# Mutating a minibinder against a Pyramidobacter HTH hxlR-type protein

The target is an HTH hxlR-type domain-containing protein from Pyramidobacter.

Target sequence: MIPEDFAEKITFNRTWDLLSHRWKFYVVYLLGERPLRFGELRRLCAAVSRVTLTGYLRQLEQEGFISCHKLSEPALFAEYALTDLGRSALPLVRQLIAWGDEAD

Starting binder sequence: LSEQERRILQEVKAKYDEFKRRARGKSAREVRRLAEEAAREIARLVSQADDPLFAALLFAMAMYKIAAYVERARRREEAEGGGSSN

The predicted pose of the binder on its target:
Amino acid sequence: MIPEDFAEKITFNRTWDLLSHRWKFYVVYLLGERPLRFGELRRLCAAVSRVTLTGYLRQLEQEGFISCHKLSEPALFAEYALTDLGRSALPLVRQLIAWGDEAD
Amino acid sequence: LSEQERRILQEVKAKYDEFKRRARGKSAREVRRLAEEAAREIARLVSQADDPLFAALLFAMAMYKIAAYVERARRREEAEGGGSSN
């Protein structure tokens, strides 16, 4: 019998917006080096709109991979870092990024 | 990075490489058909993983790569023929 959580993982995967999953992996990869502010992430992900990047960050936070630490009010500046779960996923994420970049 | 996970990762990569080989030179419609076959096989492979997080992340990257390939095939055919629908 397929576990109930596997079915939820398949549904979860479909909500990642398949066309944008590479950027979510890249965000995790970049945060593996050090915590980054939103502006730094925006510059490193220049091909992605501000609204789209904000959405990825919210999704990654909801999924438990990253945390947001607010540096000022009214929360215009935020610092993002990997959670323990995000850091545990980092070795796989690195392999998947490498795989994603080498294909053609 | 268990033995099982390394094995499944390699099998998924192999299925993707097989998809690329079969899709090379094919029409965009044929590439989409082949992509559906590959996606189903890869879903089957990742369903064997004990760790749902591993399965989800591997499946997500595989689907991204397949979708990117399909999109490149579509753009290539569009550039050659100029007949893509609006």

All structures and binding outcomes here come from computational prediction, not from measurement.

## Y16->T, K20->Q and Y64->R

What is the predicted verdict on Y16->T, K20->Q and Y64->R? Highly detrimental, so the starting binder remains the baseline.

On binder helix 1, Y16 rests against target W99 and K20 grazes target A103 and D104. On helix 3, Y64 lies against target L19 and R22. The mutant cannot be placed reliably, perhaps because both aromatic rings are gone.

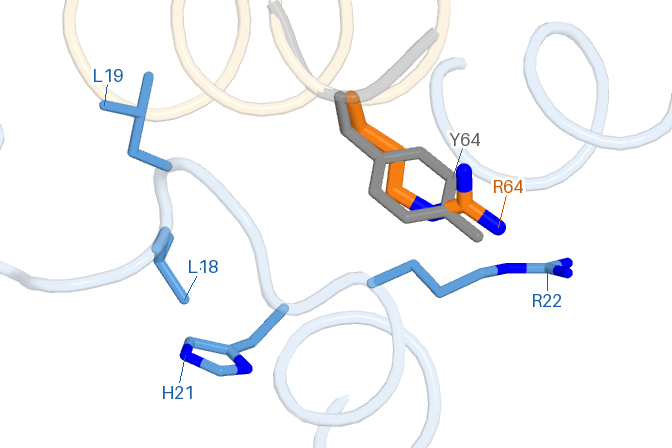
Y64->R is shown with the old side chain in gray, the new one in orange, and target L18, L19, H21 and R22 in blue. Each close-up shows one of several predicted models, with close polar atoms joined by dashes; only those that persist from model to model count as bonds in the text.

## R6->Q and E36->Q

True or false: R6->Q with E36->Q weakens predicted binding. False; it barely shifts, and the baseline stays.

Binder position 6, on helix 1, has no lasting contact either way. The pose moves and Q36, on helix 2, reaches target F12, without evident benefit.

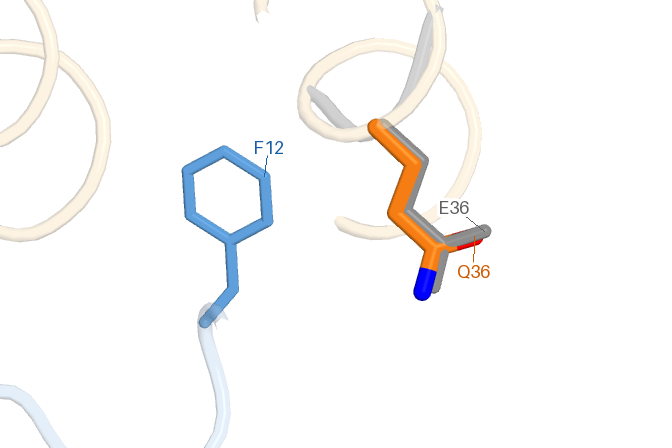
E36->Q appears beside target F12, with the old binder laid onto the new pose.

## L53->V and M61->I

Is modelled binding weaker or stronger with L53->V and M61->I? Much weaker.

On the baseline's helix 3, L53 meets target F65, while M61 sits among target F25, L96 and W99. No dependable pose survives. Both replacements are hydrophobic but branch near the backbone, so shape or reach may be the problem.

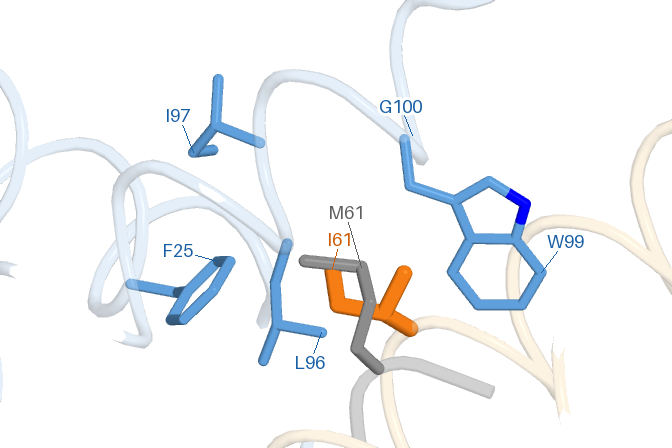
M61->I is shown among target F25, L96 and W99.

## K13->R, L57->E and M61->V

Would K13->R, L57->E and M61->V tighten or loosen the predicted grip? Loosen it greatly.

Binder K13 originally touches target W99, and L57, a turn from M61, covers target F25 and L92. The mutant's placement is uncertain. A charge at 57 and a shorter side chain at 61 plausibly both suit this oily surface poorly.

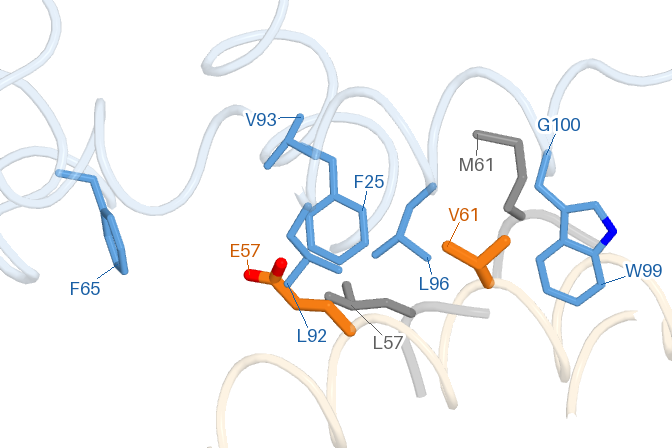
M61->V and L57->E appear with target F25, L92, L96 and W99.

## K65->E and A67->V

Do K65->E and A67->V make a better predicted binder? No, a far worse one.

On binder helix 3, K65 lies against target W99 and G100 and hydrogen-bonds to the W99 backbone, while A67 has no steady partner. No convincing complex forms afterward. Glutamate cannot donate that bond and may repel target D104, though the valine could also contribute.

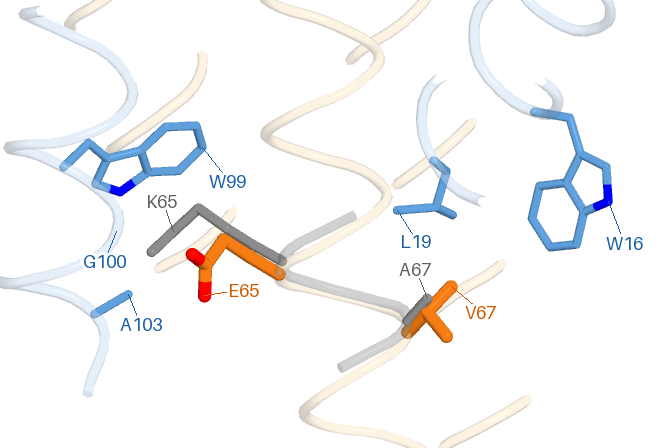
K65->E and A67->V are shown with target L19, W99 and G100.

## L53->Y and L57->I

Is the design with L53->Y and L57->I predicted to be better, worse or tied? Worse.

The binder's leucines cover target F25, F65 and L92. Their replacements may fit this patch less well, but without a trustworthy pose the cause is unclear.

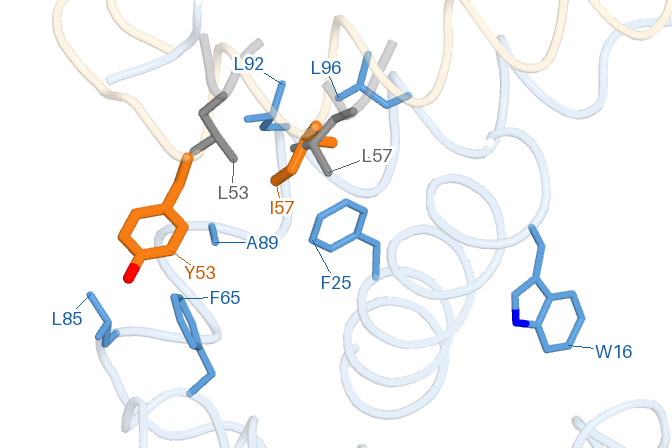
L57->I and L53->Y appear with target F25, F65, L85 and L92.

## E36->Q and M61->F

What is the computed verdict on E36->Q with M61->F? Highly beneficial, and both enter the baseline.

Binder F61 keeps the methionine's contacts with target F25, L96 and W99 and adds G100. The pose shifts, bringing binder L9 against target Q95 and binder K13 into a salt bridge with target E102, though binder K65 loses its hydrogen bond. Q36 makes no steady contact and was part of a neutral design earlier, so the likely cause is the phenyl ring filling a hydrophobic pocket more fully.

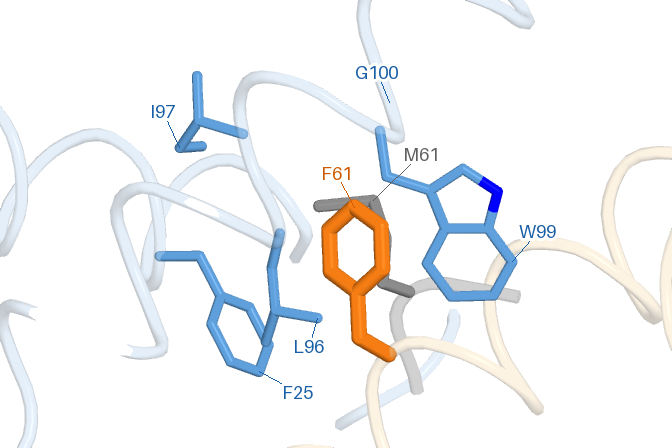
M61->F is shown among target F25, L96, W99 and G100.

## K13->L and F59->N

True or false: K13->L with F59->N weakens predicted binding. True, it becomes weaker.

Binder L13 still touches target W99 but cannot pair with E102. On binder helix 3, F59 covers target F6, A7 and I10, whereas the small, polar N59 lets go. The pose also moves, and either loss could matter.

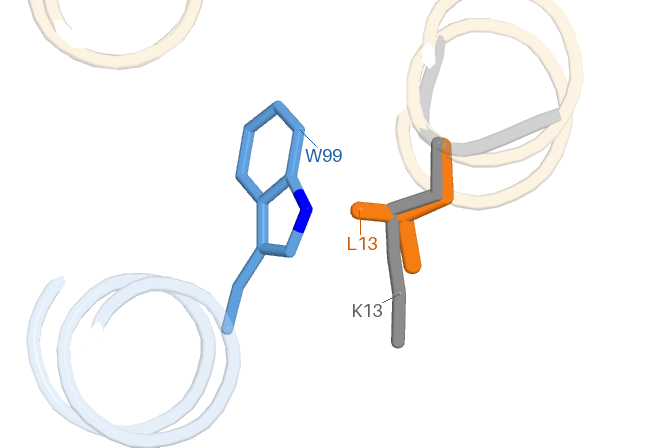
K13->L appears beside target W99, with the old binder laid onto the new pose.

## R32->D, A60->E and A73->V

Is modelled binding weaker or stronger with R32->D, A60->E and A73->V? Stronger, and this becomes the baseline.

Binder A60 only skims the target, while the longer E60 rests on target F25. Binder D32 now brushes target F12 and N13, and its helix 2 neighbours A35, Q36 and A39 settle onto F12. Position 73 stays out of contact. The added packing may explain the gain, but no mutation is isolated.

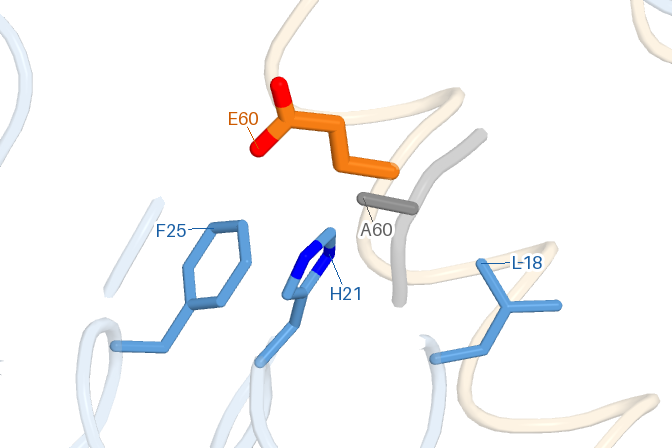
A60->E is shown with target L18, H21 and F25.

## L9->Q and L58->A

Would L9->Q and L58->A tighten or loosen the expected grip? Loosen it sharply.

Binder L9 leans on target Q95, and L58 only grazes target L92, L96 and W99, yet the mutant has no reliable pose. Such modest contacts hardly explain this; the leucines may also hold the binder's helices together.

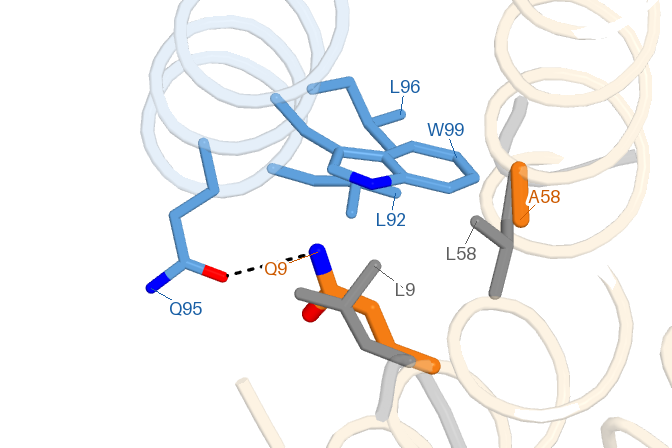
L9->Q and L58->A appear with target L92, Q95, L96 and W99.

## L53->Y and E60->K

Do L53->Y and E60->K improve predicted binding? No, they worsen it.

Binder L53 touches target F65 and L85, but Y53 keeps only L85. Binder K60 retains target F25 and adds H21, yet brings its positive charge close to target K24, which probably repels it.

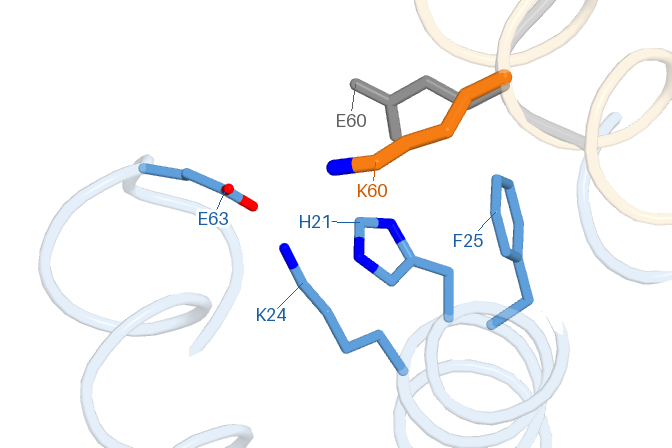
E60->K is shown with target H21, K24, F25 and E63.

## K20->R and K65->V

Better, worse or a tie: what is predicted for K20->R with K65->V? A tie, so neither is kept.

Both binder lysines give up salt bridges to target D104. R20 instead hydrogen-bonds to the backbone of target A103, while V65 stays against target W99 without the lysine's hydrogen bond. Lysine at 65 thus seems dispensable, at least alongside R20.

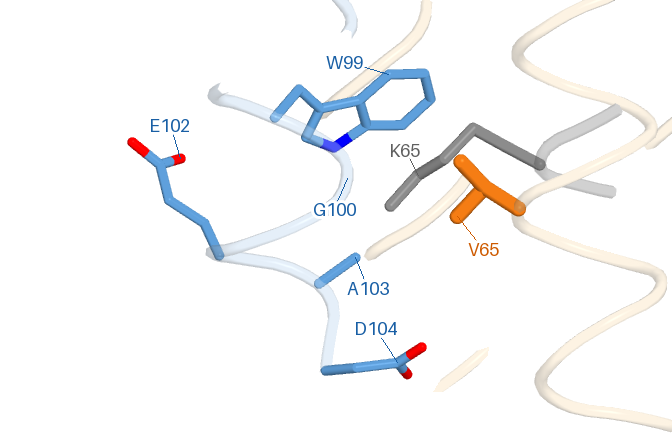
K65->V appears with target W99, A103 and D104.

## A35->E and M63->F

What is the modelled verdict on A35->E with M63->F? Detrimental.

Binder A35 sits against target F12, and M63 against target I10 and L18. Neither replacement holds a contact, and binder Q36 and A39 also leave F12. The larger side chains may not fit here.

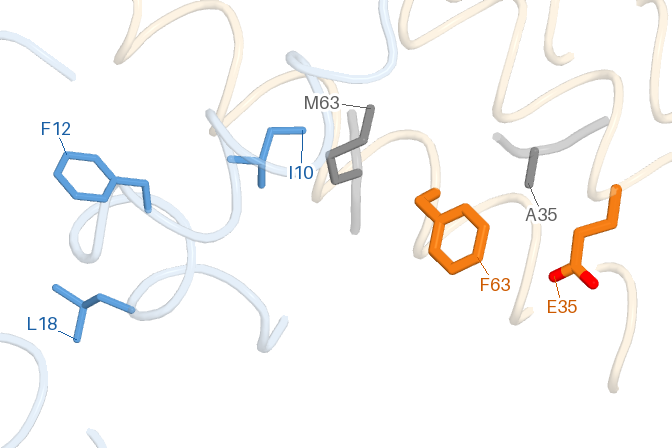
M63->F and A35->E are shown with target I10, F12 and L18.

## L1->H, K13->L and Y64->K

True or false: L1->H, K13->L and Y64->K weaken predicted binding. True, by a wide margin.

In the baseline, the terminal L1 touches target L92, K13 pairs with target E102, and Y64 meets target L19 and R22. The mutant finds no credible placement. As with Y64->R, a positive charge replacing the ring near R22 is a suspect, though neither change is tested alone.

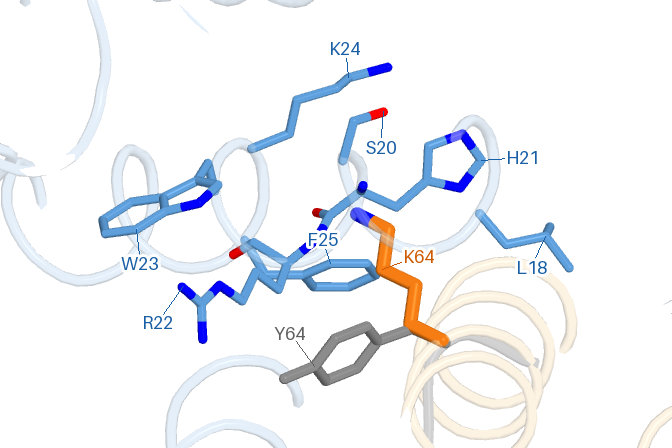
Y64->K appears near target L18, H21 and R22, with the variant laid onto the earlier design's pose.

## L1->I and Y16->W

Is computed binding weaker or stronger with L1->I and Y16->W? Weaker.

Binder I1 keeps target L92 and adds P91. Binder W16 still meets target W99 but loses the tyrosine's hydrogen bond to D104, and the salt bridge to target E102 also disappears. The tyrosine hydroxyl may be worth more than a larger ring.

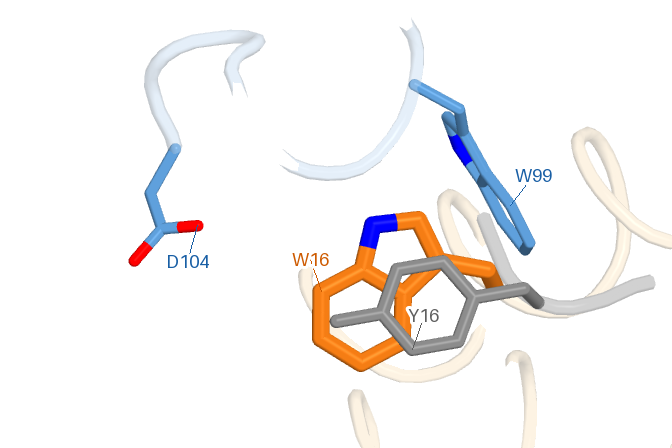
Y16->W is shown with target W99 and D104.

## D32->E and L53->F

Would D32->E and L53->F tighten or loosen the predicted grip? Loosen it greatly.

Binder F53 touches target F65 and L85 as leucine does. E32 loses the aspartate's light contact with target F12 and N13, and binder A35, Q36 and A39 all come off F12. This release of helix 2 may explain the drop, whichever mutation causes it.

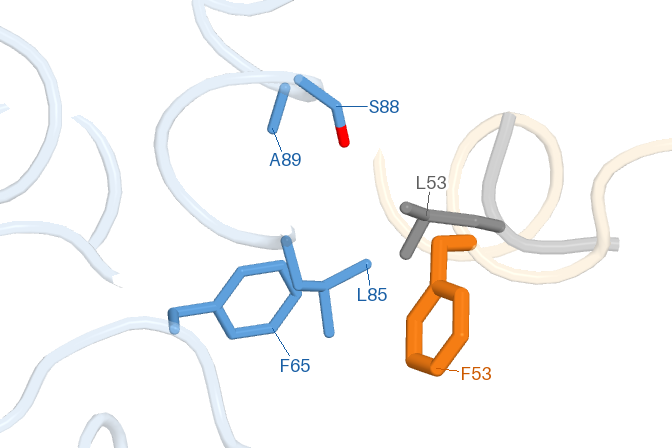
L53->F appears with target F65, L85, S88 and A89.

## A35->G and L53->H

Do A35->G and L53->H make a better predicted binder? Yes, and both join the baseline.

Binder H53 keeps target F65 and L85, while G35 has less contact with target F12 than alanine does. These local changes do not explain the gain. It may come from binder E60, which now hydrogen-bonds to target H21 and forms a salt bridge with K24.

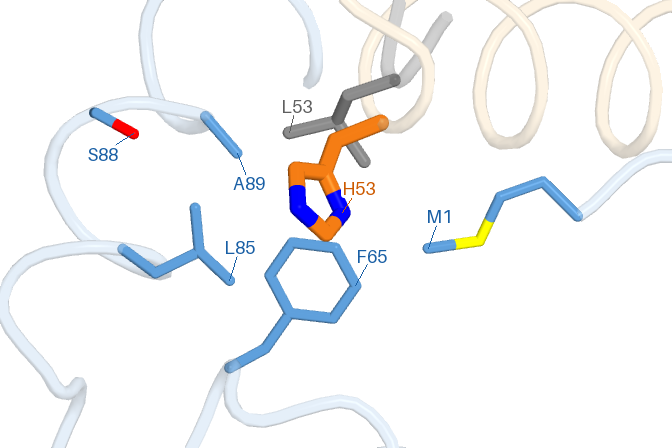
L53->H is shown with target M1, F65 and L85.

## G35->H, A56->L and E60->Q

Is the design with G35->H, A56->L and E60->Q predicted to be better, worse or tied? Far worse.

The bulkier binder residues H35 and L56 lose touch with target F12 and M1, respectively. Neutral Q60 stays on target F25 but gives up the links to H21 and K24. Crowding and lost charge pairing could both contribute.

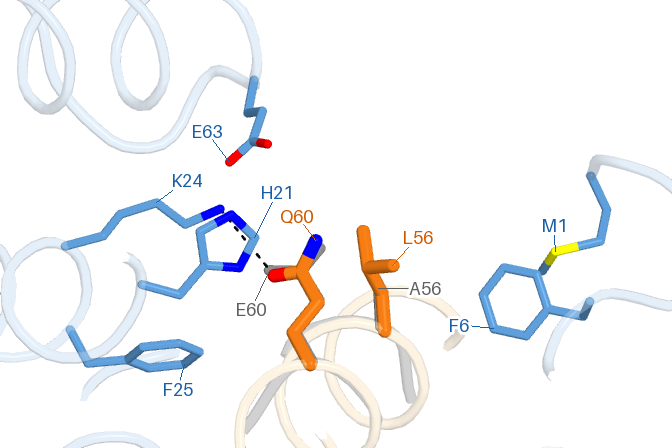
E60->Q and A56->L appear with target M1, H21, K24 and F25.

## What this target wants from a binder

The best design carries R32->D, A35->G, E36->Q, L53->H, A60->E, M61->F and A73->V. It is predicted to bind far better than the start, with a confidently modelled interface.

Final binder sequence: LSEQERRILQEVKAKYDEFKRRARGKSAREVDRLGQEAAREIARLVSQADDPHFAALLFEFAMYKIAAYVERVRRREEAEGGGSSN

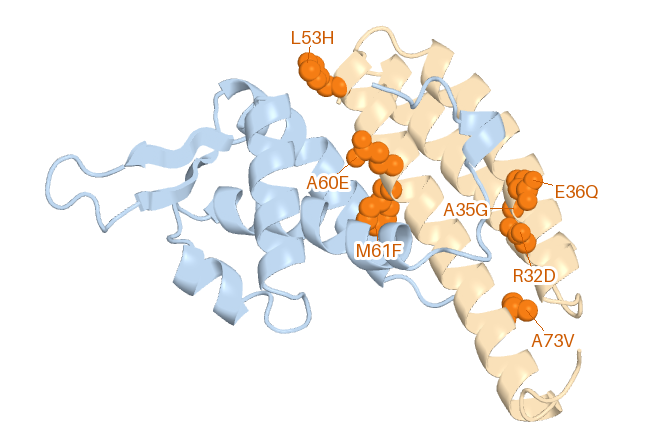
The whole final complex shows the target in pale blue, the binder in pale orange, and side chains that differ from the start as orange spheres.

The predictions favor a hydrophobic face on binder helix 3: F61 among target F25, L96 and W99, L57 against target F25, F65 and L92, and Y64 against target L19 and R22. Around it they favor matched polar groups, with binder E60 facing target H21 and K24, and binder Y16 spanning target W99 and D104. Near target F12 they favor aspartate at binder position 32 and a small residue at 35, while histidine at 53 suits target F65 and L85.

Because the mutations come in groups, the warnings are tentative. The predictions disfavor isoleucine or valine at binder position 61, negative charge at 57 or 65, positive charge at 60 or 64, phenylalanine or tyrosine at 53, and extra bulk at 35, 56 or 63. They also favor keeping binder L9, K13, L58 and F59.